# Fitting a helical minibinder to a chorismate pyruvate-lyase

The surface this binder covers is a patchwork of loops, strands and a short stretch of helix, with prolines, threonines and a tryptophan lying among acidic side chains. It belongs to a probable chorismate pyruvate-lyase from Rhodobacterales.

Target sequence: MTTLWTPYTPDLYSDLPVLVRDWVALTSSMTARIGLVADSPIDVEVLRQTEAQLRPDEAGLLELSDGPTVVREVCLSAEGLPLLVARTAVTSQKLQAHPTIVKLGNKALGSLLFAGPKPCPYTAREFARLTEGDALFDLVRSRHSGAAAQSEYWARRTLFWLFDEPLLVTEIFLPELLEHPRAREV

Starting binder, 70 residues: GVEKTKQDIALAKPAYKADKKDIKNQAKENGFSKGLVKKILKKQKRRFKRYVRDLKELLIKEIEEELKKQ

Structure prediction before any mutation:
């Protein structure tokens, strides 16, 4: 089942649930905002980093290259509580070979997107409601131990341009984040 | 539902135009080459065409489901 991605345009789409809207709209660091909500350092667990094929829905935003596509999937957590699952897909061989990317280790890629004096530019943002049957839903359920009762997740994806090369970041918001007492205060 | 999907279809063209304007602003602010901008806009147009196609397919499915309830 293919994910239905809705293009996000701030002035035209106001029907997102209130709990989700500010997270989809966020233009500053996601990792930093999650840290403020949790009032705690954020841990990054690399769930998977491998050469893979792009998902069918990713090929419309990224171009294949002469070399492999690399995907990186992480879980962001605070004090053992999982808050976000993120997937990054990179087809650019130049970006894959960049020293900063090679040296990333277990750090969240978002730290690189906001390390400079201004945010990395982006040229697409979309959101989706993930339900059972979606491959991204299954990804979250397999890595989120409390997720068996969840009927849906909300996700956004953003096409960033880092070192003038495209990368696609998909972020799936976990209920522990969206329903956190501090989520609407920060 | 059927009415929500109809609304989304109606908003797709305004959303495409707004997104196109934002892409051009980002390109100017970040010094993207004319060739790169052309490629980005071509992909953006294809992205919106696919989105409208997917919405129309969803709408057909939703109408069929509504008719089965009657």
């Amino acid at each position: 089942m293919t994910t239905l991605w809705t293009p996000y345009t701030p002035d035209l789409y106001s029907d997102l649930p209130v709990l989700v809207r500010d997270w989809v709209a966020l233009t500053s660091s996601m990792t930093a905002r999650i840290g403020l909500v949790a009032d705690s350092p954020i841990d990054v667990e690399v769930l998977r980093q491998t050469e893979a094929q792009l998902r069918p829905d990713e090929a419309g935003l990224l171009e294949l290259s002469d070399g492999p596509t690399v995907v990186r999937e992480v879980c962001l957590s605070a004090e053992g509580l999982p808050l976000l699952v993120a997937r990054t897909a990179v087809t650019s061989q130049k970006l894959q070979a960049h020293p900063t990317i090679v040296k990333l280790g277990n750090k969240a890629l978002g730290s690189l997107l906001f390390a400079g004096p201004k945010p990395c530019p982006y040229t697409a943002r979309e959101f989706a409601r993930l339900t059972e049957g979606d491959a991204l839903f299954d990804l979250v359920r397999s890595r989120h131990s409390g997720a068996a009762a969840q009927s849906e997740y909300w996700a956004r994806r953003t096409l960033f341009w880092l070192f003038d090369e495209p990368l696609l970041v998909t972020e799936i918001f976990l209920p522990e984040l969206l329903e956190h007492p501090r989520a609407r205060e920060v | 539902g059927v009415e929500k999907t109809k609304q989304d279809i109606a908003l797709a063209k305004p959303a495409y135009k707004a997104d196109k304007k934002d892409i051009k602003n980002q390109a100017k602010e970040n010094g993207f080459s004319k060739g790169l901008v052309k490629k980005i806009l071509k992909k953006q147009k294809r992205r919106f065409k696919r989105y409208v196609r997917d919405l129309k397919e969803l709408l057909i499915k939703e109408i069929e489901e509504e008719l089965k309830k009657q």

Every structure here is a computational prediction, and every outcome is calculated from the modelled interface rather than measured.

On the binder's first helix, Lys4 forms a salt bridge with target Asp15, and Ile23 rests against target Thr123. Phe32, in the connecting loop, meets target Pro121. From the second helix, Leu36 and Ile40 cover target Trp161, Arg47 pairs with target Glu126, and Phe48 and Tyr51 lie against target Pro7. Each round edits the best design so far, called the incumbent.

## The helices around target Thr123 and Trp161

What happens when K4F and I40F put a phenylalanine on each helix? Predicted binding is far weaker, and the starting design stays. Binder Lys4 gives up the charge that paired with target Asp15, while a bulky ring replaces Ile40, which fitted against target Thr123 and Trp161. Either could be costly, but the variant cannot be placed reliably on the target, so its contacts are unknown.

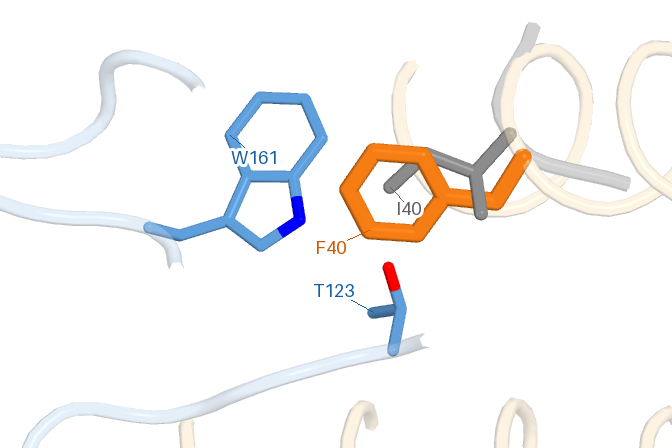
The I40F edit beside target Thr123 and Trp161, with the old side chain in gray, the new one in orange and target residues in blue. Dashes in these pictures mark polar contacts in a single prediction; the text counts only contacts that most of the models share.

What does D22N do, swapping an acid for its neutral amide on the first helix? It brings a predicted gain and becomes part of the incumbent. Binder Asp22 had no consistent partner, and Asn22 only grazes target Tyr122 and Thr123. More happens elsewhere: binder Ala18 meets target Thr9, binder Gln26 settles against target Tyr122, and binder Lys43 hydrogen-bonds to the backbone of target Ala59. Removing a charge at the edge of the interface may let these neighbours sit better.

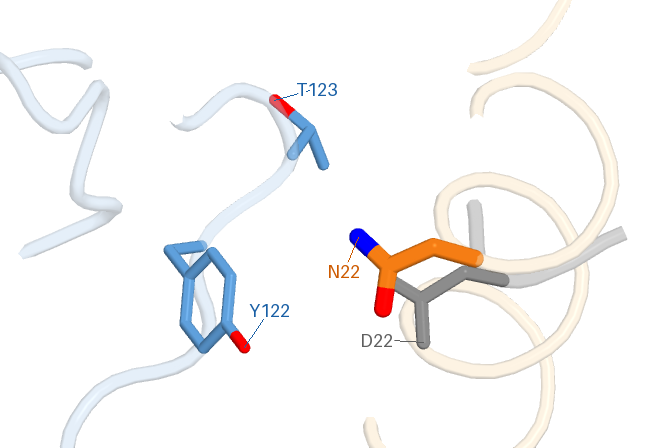
The D22N edit with target Tyr122 and Thr123.

How does the new incumbent respond to A10K on the first helix and K43N on the second? This variant is expected to be a weaker binder. Position 10 makes no lasting contact with either side chain. Binder Lys43 reached target Ala59, Leu61 and Glu63, whereas the shorter Asn43 bonds to the backbone of target Leu61 and leans on target Trp161. The binder shifts, and its Phe32 loses that tryptophan. The contacts point to position 43, though this round cannot separate the edits.

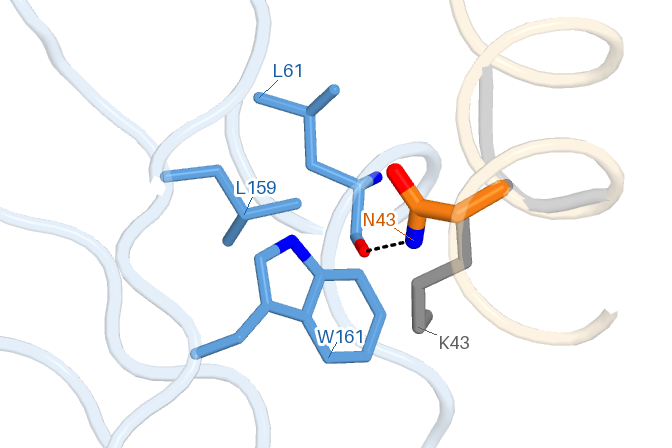
K43N near target Leu61, Leu159 and Trp161, with the old binder laid onto the new pose.

What about two swaps among aliphatic side chains, I23V and L36I? The predicted loss is large. Binder Ile23 and Leu36 sat against target Thr123 and Trp161 respectively, and their replacements only skim the surface. The binder moves, and its Ile40 also loses target Thr123. Both sites remain hydrophobic, which suggests that length or branching matters at one or both.

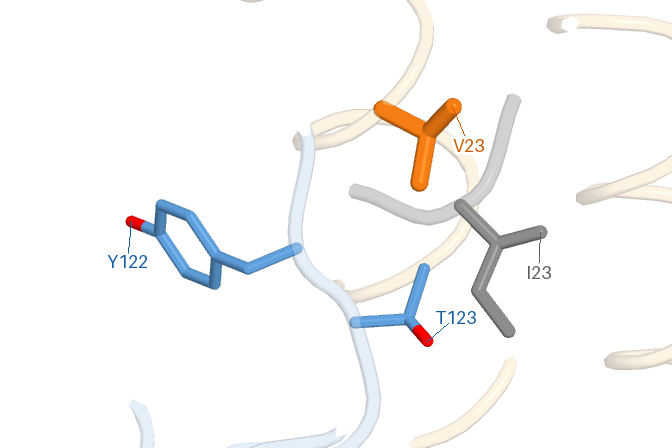
The I23V edit beside target Tyr122 and Thr123.

And if position 23 changes alone, through I23P? The design is predicted to bind more weakly. Binder Pro23 keeps only a light touch on target Thr123, and new salt bridges from binder Lys43 and Arg46 to target Glu63 do not make up the difference. Proline also lacks the backbone NH that helices use for hydrogen bonding, so the cost may come from helix strain as well as thinner packing.

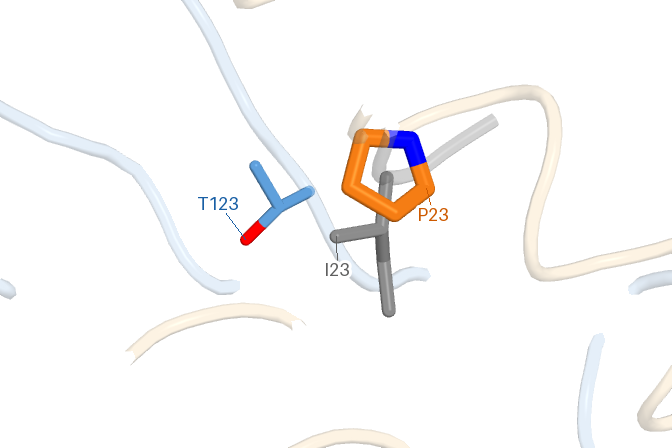
The I23P edit next to target Thr123.

What does K43N do without A10K? Predicted binding is weaker. Binder Asn43 again trades the backbone bond to target Ala59 for one to target Leu61, leaves target Glu63 and meets target Trp161. As the binder shifts, its Asn30 slides from target Pro121 to Pro119, and its Phe32 leaves target Trp161. K43N is therefore enough to produce both the rearrangement and a predicted loss.

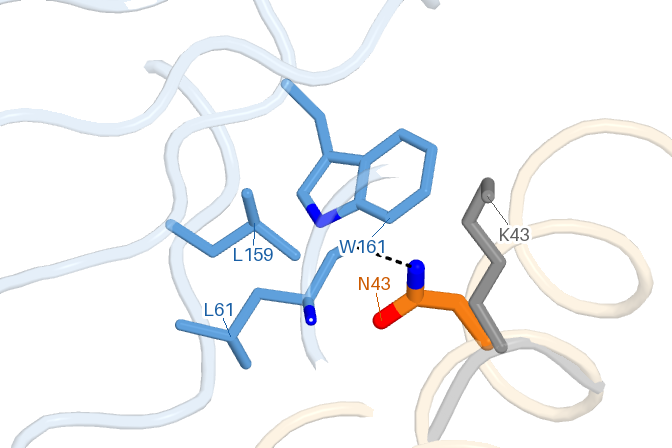
K43N alone with target Leu61, Leu159 and Trp161, the old binder superimposed on the new pose.

## The connecting loop and the second helix

What comes of L55M, farther along the second helix? It is predicted to destabilize the complex. Binder Leu55 only brushed target Leu4, and Met55 finds no regular partner. The binder repositions, gaining contacts from its Asp19 to target Thr123 and Ala124 while losing the salt bridge from its Lys4 to target Asp15. So faint a contact at position 55 does not readily explain the movement.

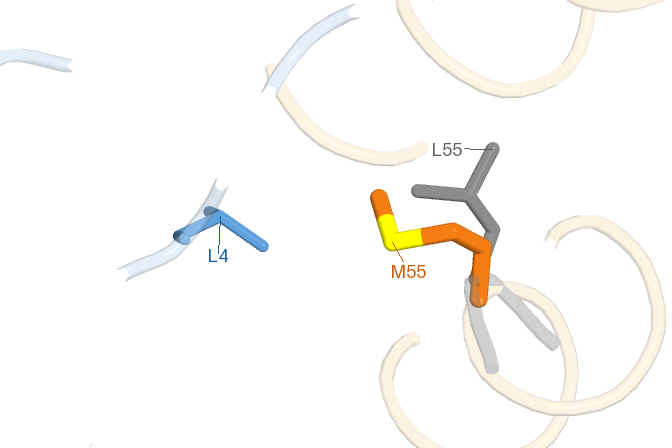
L55M near target Leu4, with the old binder laid onto the new pose.

How does the loop take F32M? The variant is expected to be a much weaker binder. Met32 touches the same target residues as Phe32, Pro121 and Trp161. Farther away, however, binder Lys43 loses target Ala59 and Glu63, and binder Phe48 loses target Pro7. A flat aromatic ring stacks well against proline, and it may brace the binder in a way that flexible methionine cannot.

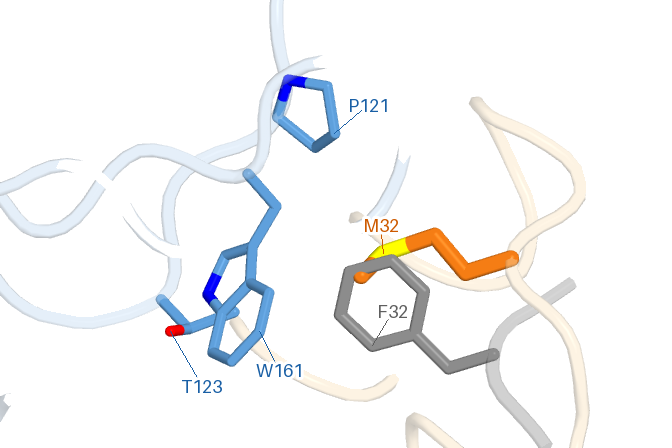
The F32M edit among target Pro121, Thr123 and Trp161.

What follows from I40L and Y51E, both on the second helix? The result is a large predicted loss. Binder Ile40 lay against target Thr123 and Trp161, and binder Tyr51 spread across target Trp5, Thr6, Pro7 and Leu12. Glutamate would bring a charge to that largely nonpolar patch, and leucine branches differently from isoleucine. No trustworthy arrangement of the complex emerges, so both explanations remain conjecture.

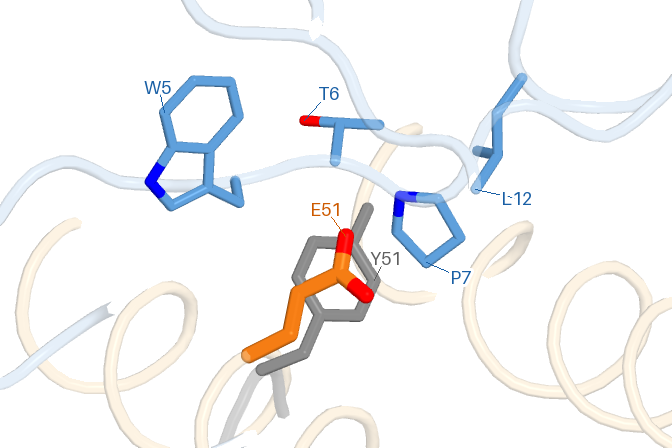
Y51E with target Trp5, Thr6, Pro7 and Leu12, the variant laid onto the earlier design's pose.

What if K43R keeps a positive charge and Y51F keeps a ring? Together they are predicted to weaken binding. Binder Arg43 forms a salt bridge with target Glu63, bonds to the backbone of target Leu61 and reaches target Trp161 and Pro166. In the shifted complex, binder Phe51 retains only target Pro7 from the patch that tyrosine covered. That loss might outweigh the arginine's new contacts, or the arginine might itself displace the binder.

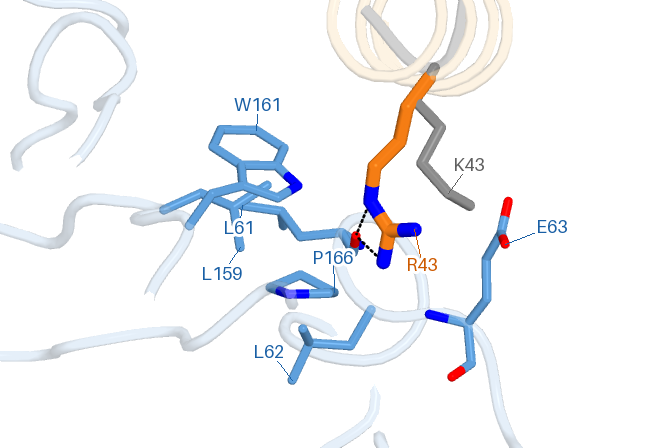
K43R among target Leu61, Leu62, Glu63, Leu159, Trp161 and Pro166, with the old binder laid onto the new pose.

## Across target Pro121, Thr123 and their surroundings

Where do I23L and L36H take the design? It is predicted to bind far more weakly. Binder Leu23 still meets target Thr123, and binder His36 keeps target Trp161 while adding Asp164. The losses lie elsewhere: binder Lys43 leaves target Ala59 and Leu61, although it gains a salt bridge to Glu63, and binder Tyr51 leaves target Trp5. Altered shapes in the middle may disturb the fit farther out, but neither edit can be singled out.

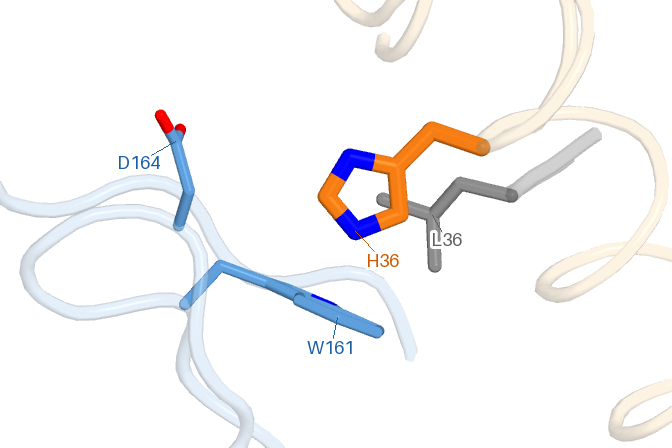
The L36H edit beside target Trp161 and Asp164.

What is the effect of pairing I23V with F32E? The pair is predicted to destabilize the complex severely. Binder Val23 falls away from target Thr123, and binder Glu32 keeps target Pro121 but loses Trp161. The binder moves, breaking the hydrogen bond from its Gln26 to the backbone of target Tyr122. A carboxylate is probably a poor partner for the nonpolar rings that Phe32 covered, and the shorter valine may add to the cost.

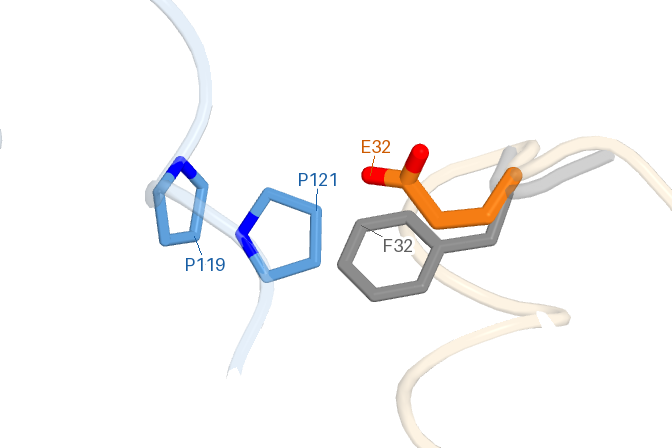
F32E near target Pro119 and Pro121, the old binder superimposed on the new pose.

How do E29K, late in the first helix, and F48I, on the second, fare together? Predicted binding is weaker. Binder Glu29 lightly touched target Lys118, and binder Phe48 lay against target Pro7. Neither replacement holds a contact, and the binder adopts a different placement. Repulsion between the lysines and the loss of a ring against proline are both plausible causes. The incumbent still carries only D22N.

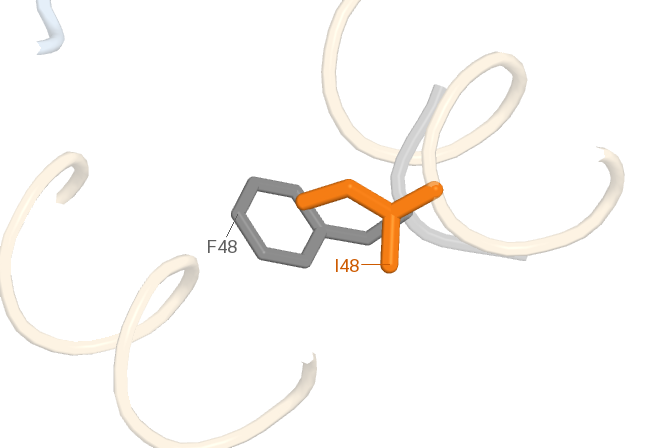
F48I with the old binder laid onto the new pose and no target residue close enough to draw.

What happens with a ring on each helix, through I23F and K43H? The design is predicted to bind more tightly, and both edits join the incumbent. Binder Phe23 keeps the contact with target Thr123. Binder His43 gives up target Ala59 and Glu63, bonds to the backbone of target Leu61 and lies against target Trp161. As the binder shifts, its Ala15 meets target Pro7, its Asp19 engages target Thr123 and the backbone of Ala124, and its Lys4 lets go of target Asp15.

These contacts alone do not explain the predicted gain. Binder Asn43 and Arg43 also reached target Leu61 and Trp161, and the binder's Asp19 contacts also appeared in rounds that lost ground. One or both rings may fill the shifted interface more snugly, but the credit belongs to the pair.

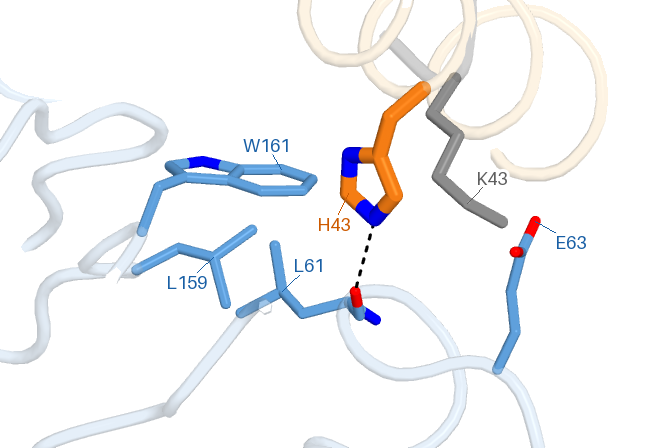
K43H with target Leu61, Glu63, Leu159 and Trp161, the old binder laid onto the new pose.

What does F23W do, enlarging the ring on the first helix? It brings a large predicted loss, so Phe23 stays. Binder Trp23 hydrogen-bonds to the backbone of target Tyr122 instead of resting on Thr123. The binder shifts, recovering the salt bridge from its Lys4 to target Asp15 but pulling its Asp19 away from target Thr123 and Ala124. The indole may be too large to sit where the phenyl ring does.

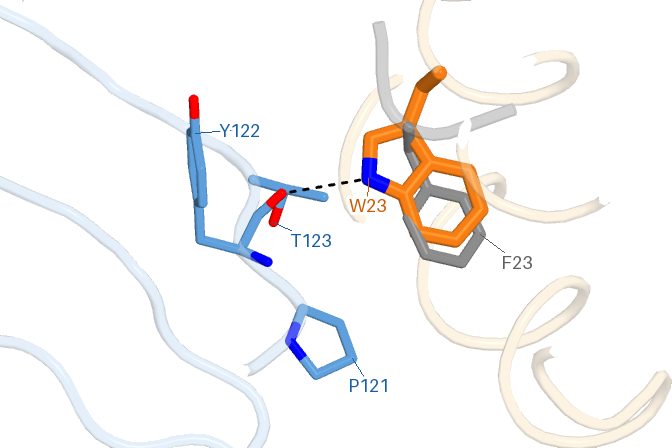
The F23W edit among target Pro121, Tyr122 and Thr123.

## The interface as a whole

The best design carries D22N, I23F and K43H, and is expected to be a much stronger binder than the starting design.

Final sequence: GVEKTKQDIALAKPAYKADKKNFKNQAKENGFSKGLVKKILKHQKRRFKRYVRDLKELLIKEIEEELKKQ

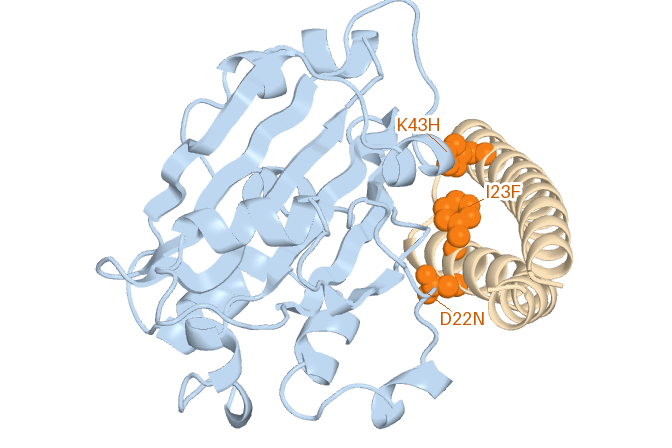
The whole final complex, with the target in pale blue, the binder in pale orange and side chains that differ from the start as orange spheres.

The predictions favor a closely fitted centre over target Pro121, Thr123 and Trp161. On the binder, that means phenylalanine at 32, isoleucine at 40, and Phe23 together with His43, with neutral Asn22 nearby. Binder Leu36, Phe48, Tyr51 and Leu55 are best retained, though of these only Leu55 was changed alone.

Polar contacts surround this centre in the final model. Binder Asp19, Gln26, Lys39 and Arg50 bond to the target's backbone at Ala124, Tyr122, Asp164 and Gly60 respectively. Binder Lys39, Arg46 and Arg47 supply positive charges for target Glu165, Glu63 and Glu126. No round edits these positions, so their importance is inferred from the structure.

The predictions disfavor proline or tryptophan at binder position 23, methionine at 32 or 55, and asparagine at 43. They also go against both variants in which glutamate replaces an interface ring, each alongside another edit. On this surface they appear to favor side chains of well-matched size and shape over an extra hydrogen bond or salt bridge gained at the expense of fit.